# Fitting a helical minibinder to a YpeB-like protein

How does a binder grip a surface that mixes charged, polar and greasy groups? On the peptidase YpeB-like protein from Arenicella, a helix and neighboring strands present lysines, serines and isoleucines close together. Any polar group that a binder covers here gives up water and may need a new partner.

Target sequence: MKHLNTLAAASSLLVATLAPIHSAQAAEVSSAGQAISICKEKAQIAHPDYKMSKSTKIREKRGVYNITLKVITEAENIKAYCKVTKDGEVSYAKA

Starting binder, 93 residues: DNKYYRKLLKLKKKIIKTIEKIDKNKNSEQAQNDLVALIHAVKEVVKKAKKSGEDDSKEIKKLIEEIITILKKEAKKLGNPEIYEDVIDIINA

A model of the two together, with the target as the first chain:
């Protein structure tokens, strides 16, 4: 079932017929803020009762952003570790 | 010239540039998260300066207050609760 997120748009939509090209657009992570945004998206997906999250620790080491999140859900506060490489690879794990 | 003062001065400059970026592209979640990363860097420098006993300098206190003032103004404008809470955490550091 697809969600209708809007799509109106953009000519870039037609590029999507070449679906393998998706990987090219996700490749590069160039700032700590971008890495944090990716990690917060993973938290939203991982926790269905997600309300918000806060970055409590951010480190970059050897091309990897190591981010600790405090994830606030309806039930509890959760500590999570998120690693994001500059190539866009992400690992997310509850502490 | 104190190393914590130099670090804070560099962070202040980056914070100002990031705020200008946010003001030009107000829907940029990534730029707001860049500001969050800078606030955490300020918190870490303040914590280290306190551990080494070097946070009592008038120049460092003034610079920290300037950074907090800039950040509070932006947090109020953005309505971003994470930024607001992170600024309060600097004060408590």
């Amino acid at each position: 079932m697809k969600h209708l997120n809007t799509l109106a748009a953009a000519s870039s939509l037609l590029v999507a017929t070449l679906a393998p090209i998706h990987s090219a657009q996700a490749a590069e992570v160039s700032s700590a803020g971008q890495a944090i945004s990716i990690c917060k998206e993973k938290a939203q997906i991982a926790h269905p009762d997600y309300k918000m999250s806060k970055s409590t620790k951010i480190r970059e080491k050897r091309g990897v952003y190591n981010i600790t999140l405090k994830v606030i859900t309806e039930a509890e506060n959760i500590k999570a570790y998120c690693k994001v490489t500059k190539d866009g690879e992400v690992s997310y794990a509850k502490a | 010239d104190n190393k914590y003062y130099r670090k804070l001065l560099k962070l202040k400059k980056k914070i100002i540039k990031t705020i200008e970026k946010i003001d030009k592209n107000k829907n940029s979640e990534q730029a707001q998260n860049d500001l969050v990363a800078l606030i955490h860097a300020v918190k870490e420098v303040v914590k280290k300066a306190k551990k080494s006993g070097e946070d009592d300098s008038k120049e460092i206190k003034k610079l920290i207050e300037e950074i907090i003032t800039i950040l509070k103004k932006e947090a109020k404008k953005l309505g971003n609760p994470e930024i607001y809470e992170d600024v309060i955490d600097i004060i408590n550091a």

All structures and outcomes here are computer predictions, and none has been checked by experiment. Each mutant is made from the best design so far and compared with it.

## Helices 2 and 4 across the site

Q: Binder V36, on helix 2, only grazes target S55. Is predicted binding preserved, improved, or reduced following V36A?

A: Greatly reduced. The mutant has no reliable docked position. So faint a contact hardly explains the loss, and valine's bulk may instead support the binder's own shape.

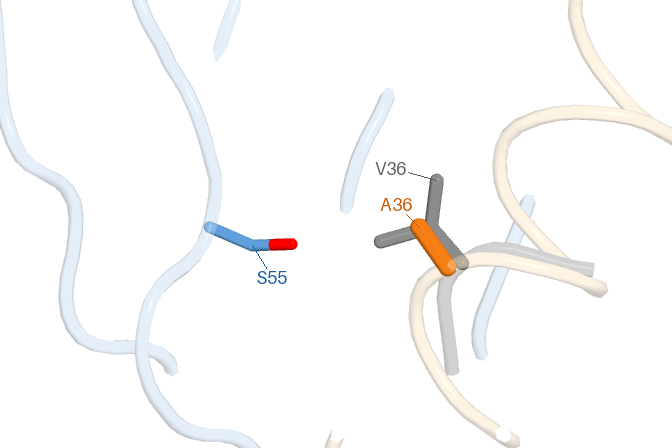
V36A near target S55, with the old side chain gray, the new one orange and target residues blue, as in all close-ups. In every panel, a dashed line is a polar contact in that particular model; the text follows the consensus of the predictions, so the two can differ.

Q: Binder E82, on helix 4, forms a salt bridge with target K40, rests against K54 and hydrogen-bonds to the S55 backbone. Does E82L strengthen predicted binding?

A: No, it gets much weaker, and no convincing complex forms in the model. Leucine can neither pair with a charge nor accept a hydrogen bond, which probably matters here.

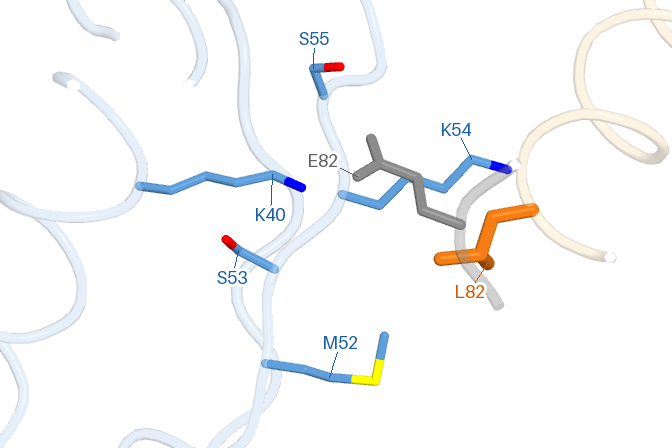
E82L with target K40, K54 and S55.

Q: Consider D34T on helix 2, where the aspartate hydrogen-bonds to target S31 and to the backbone of G33, which it also lies against. Does it raise, lower, or preserve predicted binding?

A: Lowers it. Threonine touches target V29 instead. Aspartate seems better suited to the start of the target helix, where exposed backbone NH groups generally welcome a negative charge.

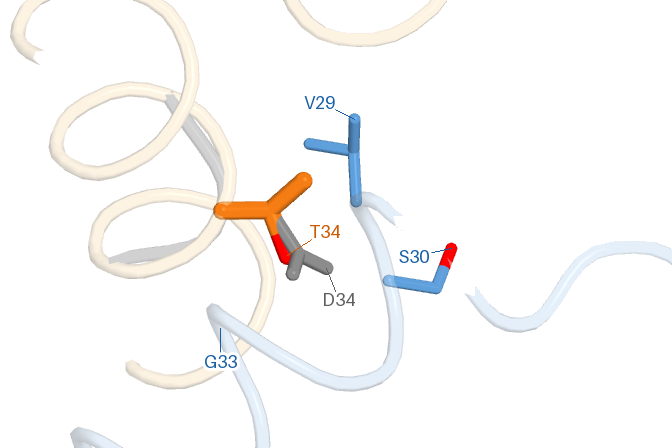
D34T with target V29, S30 and G33, the old binder overlaid on the new pose.

Q: E82D shortens the binder side chain that reaches target K40, K54 and S55. In the prediction, does it help, hurt, or stay neutral?

A: Hurts badly, leaving the binder's placement uncertain. The charge is unchanged, so glutamate's extra carbon is probably needed to reach both K40 and the strand backbone.

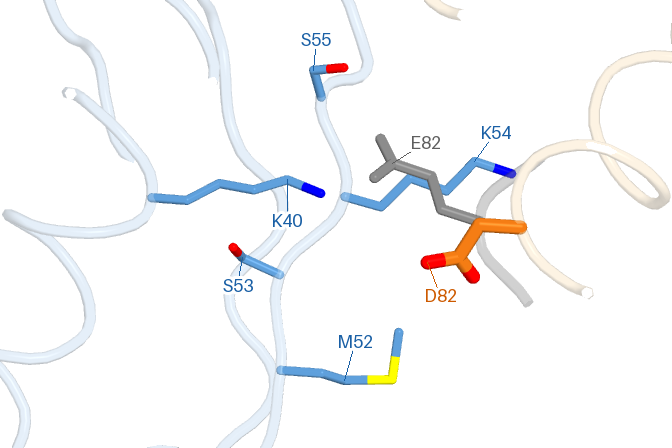
E82D with target K40, K54 and S55.

## Helix 4 beside target K54

Q: Binder D86 forms a salt bridge with target K54. Is modelled binding preserved, improved, or reduced following D86W?

A: Sharply reduced, with no trustworthy pose. The salt bridge is no longer possible, and tryptophan's large ring system may not fit beside the strand.

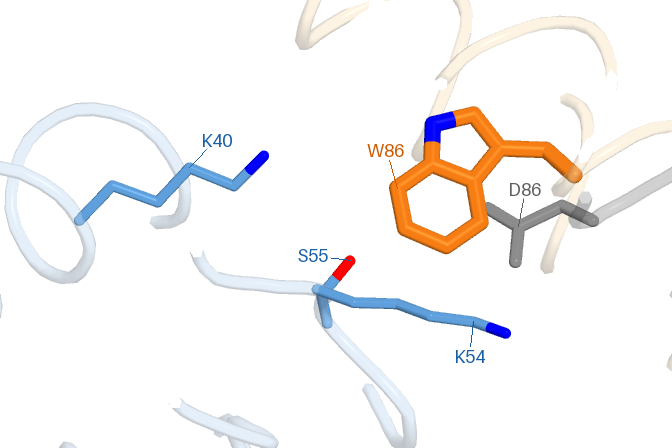
D86W with target K40, K54 and S55.

Q: Binder E85 also pairs with target K54. Does E85Q strengthen predicted binding?

A: No, it gets weaker, and the model cannot place the binder with confidence. Glutamine keeps the size but drops the charge, suggesting that attraction to the lysine counts here.

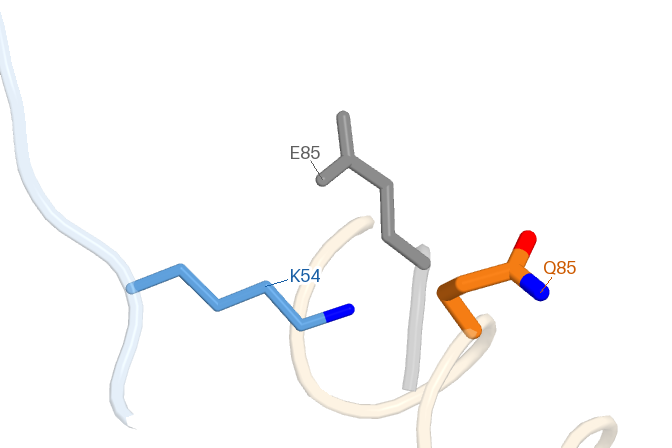
E85Q with target K54.

Q: Consider D89Y, at a binder position that only brushes target K54. Does it raise, lower, or preserve computed binding?

A: Lowers it. Tyrosine finds no lasting partner, although binder E82 gains a hydrogen bond to target S55. The aspartate may contribute a longer-range pull on the lysine.

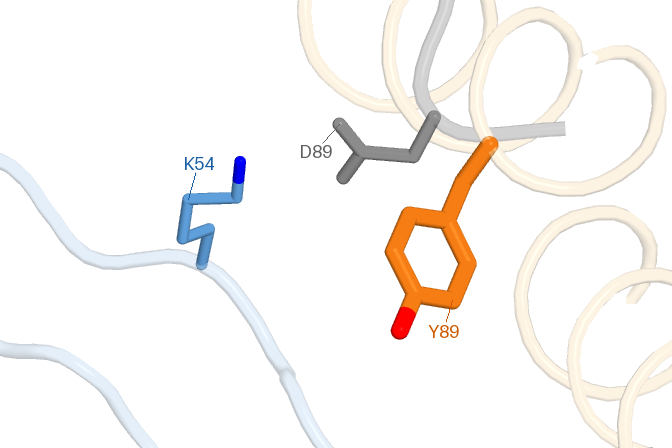
D89Y with target K54.

Q: D86Q replaces the binder aspartate paired with target K54 by a longer, neutral amide. Is it predicted to help, hurt, or be neutral?

A: It hurts. Glutamine hydrogen-bonds to the target S55 backbone, and binder H40 and E82 also gain bonds to S55. These gains apparently fail to offset the lost salt bridge or the cost of fitting a longer chain.

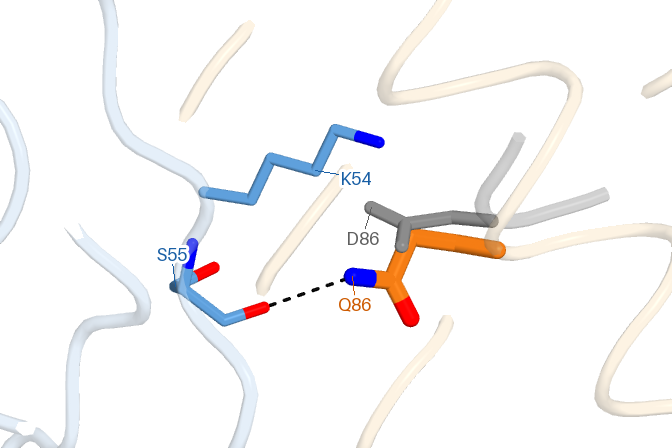
D86Q with target K54 and S55.

## Around target S55 and the target helix

Q: Is predicted binding preserved, improved, or reduced following V36S, which puts a hydroxyl where the binder's valine skims target S55?

A: Greatly reduced, and no dependable complex emerges. Serine, like alanine, is smaller than valine, which fits the idea that this position needs nonpolar bulk.

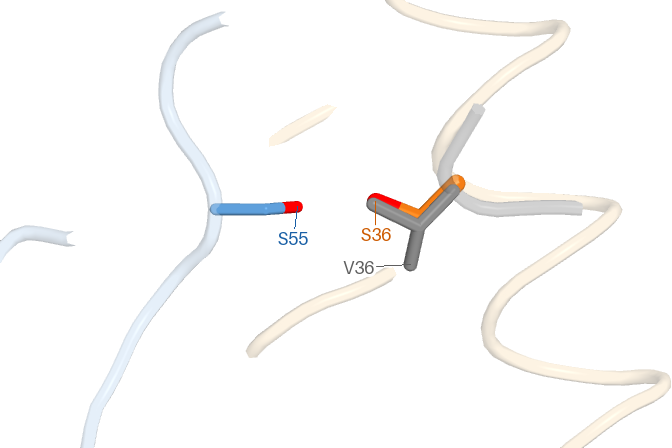
V36S with target S55.

Q: Does D86N, which swaps the binder aspartate bridging to target K54 for an amide of similar size, strengthen predicted binding?

A: Yes, and this mutant becomes the best design so far. N86 hydrogen-bonds to the target S55 backbone. On helix 2, Q30 gains bonds to target S37 and the G33 backbone, and V36 meets target I36, while D34 loses its hold on S31 and G33.

Unlike aspartate, an amide can donate a hydrogen bond to a backbone carbonyl. Glutamine reaches the same residue yet fares worse, so asparagine's shorter length probably matters too.

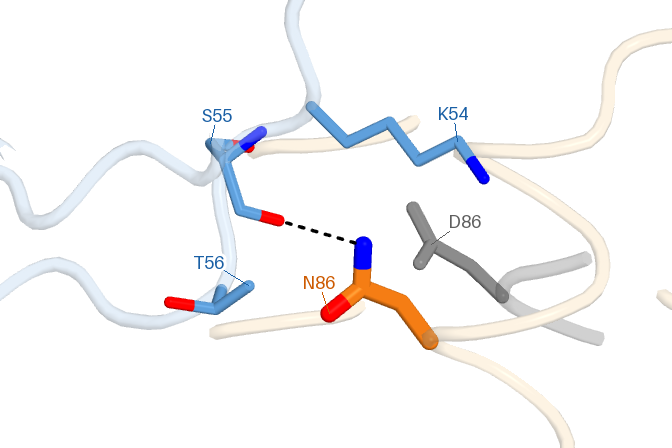
D86N with target K54, S55 and T56.

Q: Consider V36W, with N86 in place and binder V36 now resting on target I36. Does it raise, lower, or preserve modelled binding?

A: Lowers it steeply, with no reliable pose. Both smaller and larger replacements do badly, suggesting a space that suits valine's size.

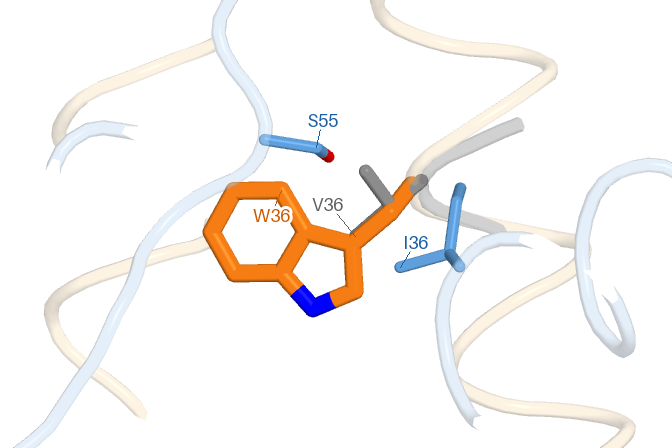
V36W with target I36 and S55.

Q: E82R reverses the charge of the binder residue that pairs with target K40, lies along K54 and hydrogen-bonds to S55. Predicted effect: helps, hurts, or neutral?

A: Hurts severely, and the docking becomes uncertain. Arginine would bring a positive charge up to the target's lysines. Together with leucine and aspartate, it suggests that this position needs both negative charge and reach.

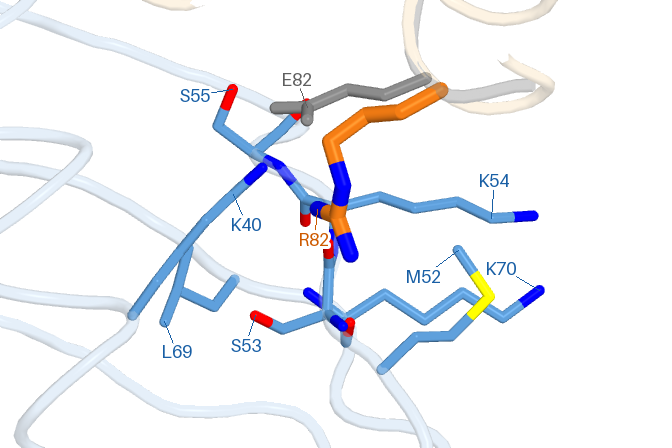
E82R with target K40, K54 and S55, the mutant overlaid on the earlier design's pose.

Q: In the best design so far, binder D34 makes only glancing contact with target S31, G33 and Q34. Is predicted binding preserved, improved, or reduced following D34Y?

A: Reduced. Tyrosine settles on target S30, and binder L38 meets target V29. Meanwhile binder Q30 loses its bonds to G33 and S37, and binder N33 no longer lies against G33. The ring seems to draw helix 2 away from its usual seat.

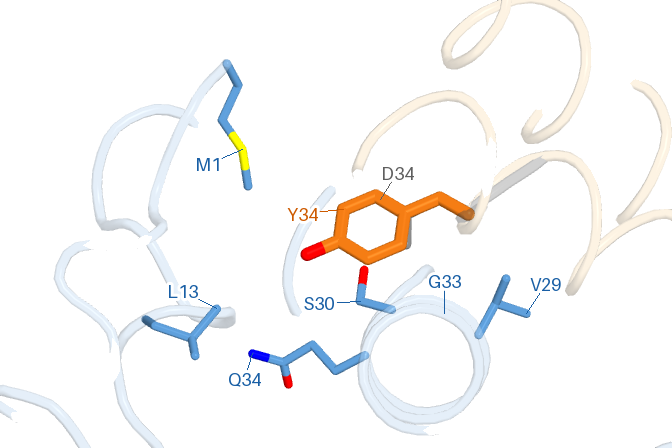
D34Y with target V29, S30, G33 and Q34, the old binder overlaid on the new pose.

## Along binder helix 2

Q: Binder K43 hydrogen-bonds to the backbone of target T56. Does K43M strengthen computed binding?

A: No, it gets far weaker. Methionine keeps no stable contact with the target. Binder D34 regains its hold on S31 and G33, while Q30 loses its bonds to G33 and S37, and V36 leaves target I36. Methionine has similar length but no amino group, so the missing backbone bond is a plausible cause.

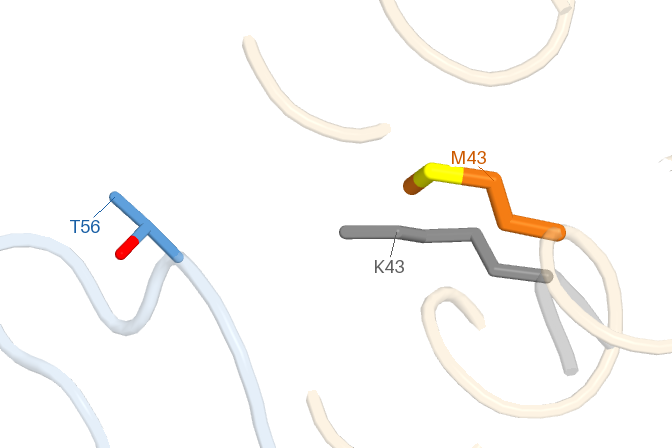
K43M with target T56.

Q: Consider H40L. The binder's histidine hydrogen-bonds to target S55 and lies across S55, T56, K57 and I58. Does the mutation raise, lower, or preserve predicted binding?

A: Raises it, and L40 joins N86 in the best design so far. Leucine covers the same stretch without the hydrogen bond. D34, Q30 and V36 shift just as they do with K43M, so that shift alone cannot explain either outcome. A nonpolar side chain probably suits I58 and is cheaper to bury than histidine.

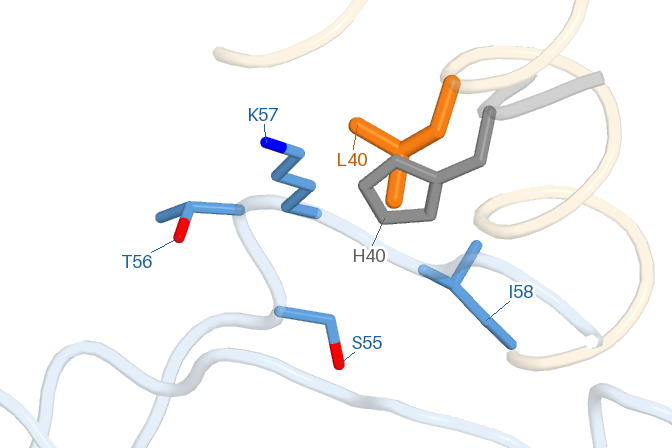
H40L with target S55, T56, K57 and I58.

Q: Binder Q30 now hydrogen-bonds to target S31 and leans on Q34. How does Q30V rate in the prediction: helps, hurts, or neutral?

A: Helps, and V30 is carried forward with L40 and N86. Valine gives up the hydrogen bond and sits against target G33 and Q34. Glycine has no side chain, so it likely leaves a flat spot that a compact nonpolar group can cover.

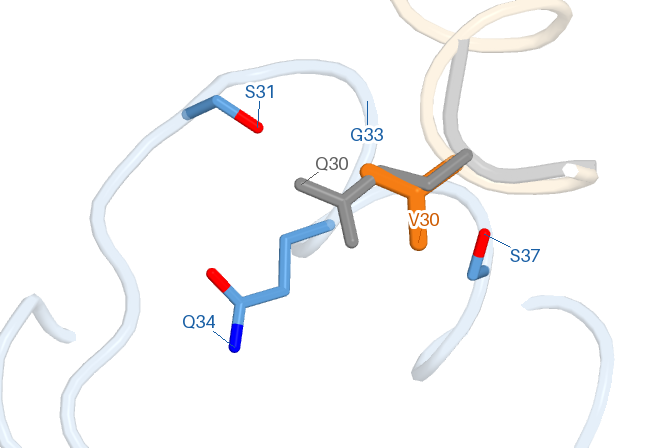
Q30V with target S31, G33, Q34 and S37.

Q: Binder A37 sits against target I58. Is modelled binding preserved, improved, or reduced following A37M?

A: Greatly reduced. Methionine touches target A32 as well as I58, but binder N86 loses its bond to the S55 backbone. The added bulk may prop the two proteins apart.

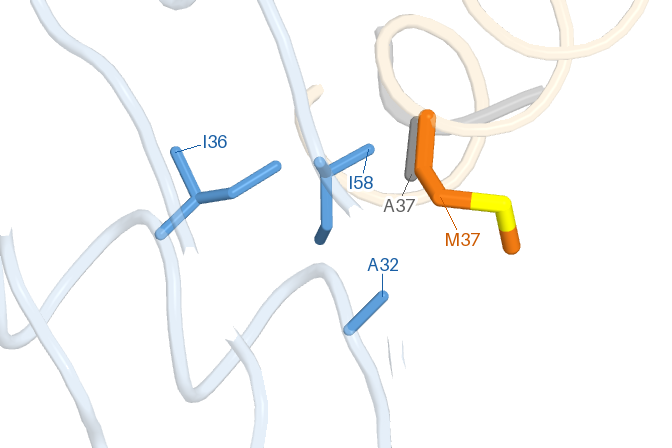
A37M with target A32, I36 and I58.

Q: Binder D34 again hydrogen-bonds to target S31 and the G33 backbone, and lies against G33. Does D34L strengthen predicted binding?

A: No, it gets much weaker, with no credible docked position. Leucine's side chain cannot make those bonds. Threonine and tyrosine also fall short, pointing to a preference for a short carboxylate.

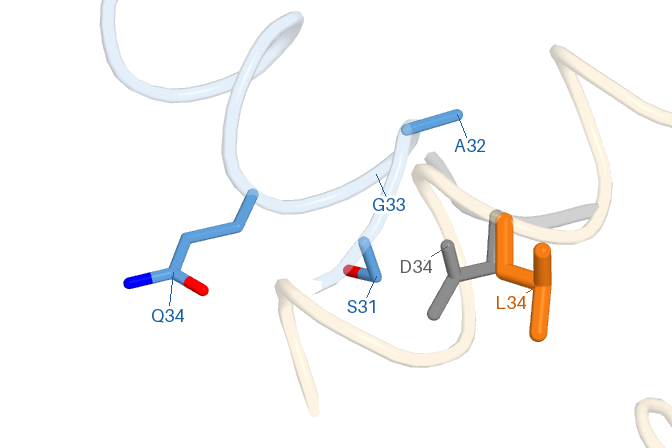
D34L with target S31, A32, G33 and Q34, the mutant overlaid on the earlier design's pose.

## What this target wants

The best design overall carries Q30V, H40L and D86N. It is predicted to bind far better than the starting binder, with a confidently modelled interface.

Final sequence: DNKYYRKLLKLKKKIIKTIEKIDKNKNSEVAQNDLVALILAVKEVVKKAKKSGEDDSKEIKKLIEEIITILKKEAKKLGNPEIYENVIDIINA

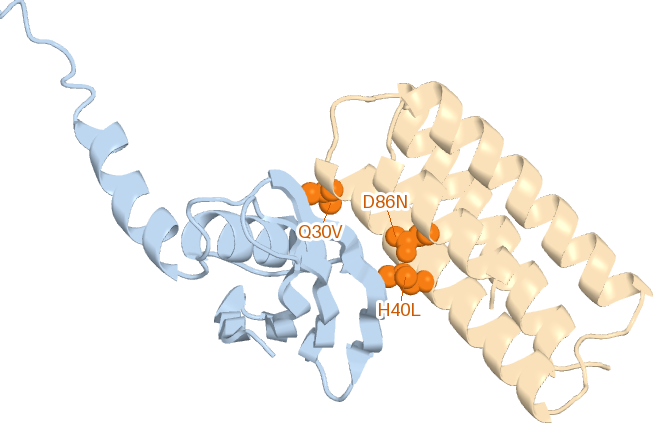
The final complex, with the target pale blue, the binder pale orange and the side chains that differ from the start as orange spheres.

Against the target helix, the predictions favor a compact nonpolar residue at binder position 30 and aspartate at 34, bonded to S31 and the G33 backbone. Binder N33, never mutated, lies on G33 and I36 and hydrogen-bonds to S37.

Along the target strand, they favor leucine at binder position 40, a small alanine at 37 against I58, and asparagine at 86 to meet the S55 backbone. The target's lysines call for glutamate at 82, long enough to span K40 and S55, and glutamate at 85 for K54. Binder V36, K43 and D89 are worth keeping, although none is a main contact in the final model.

The predictions argue against added bulk at binder positions 34, 36, 37 and 86, shrinking 36 or 82, and removing the charge at 34, 43, 82, 85 or 89. They favor side chains that fit the available space, even at the price of a hydrogen bond or salt bridge.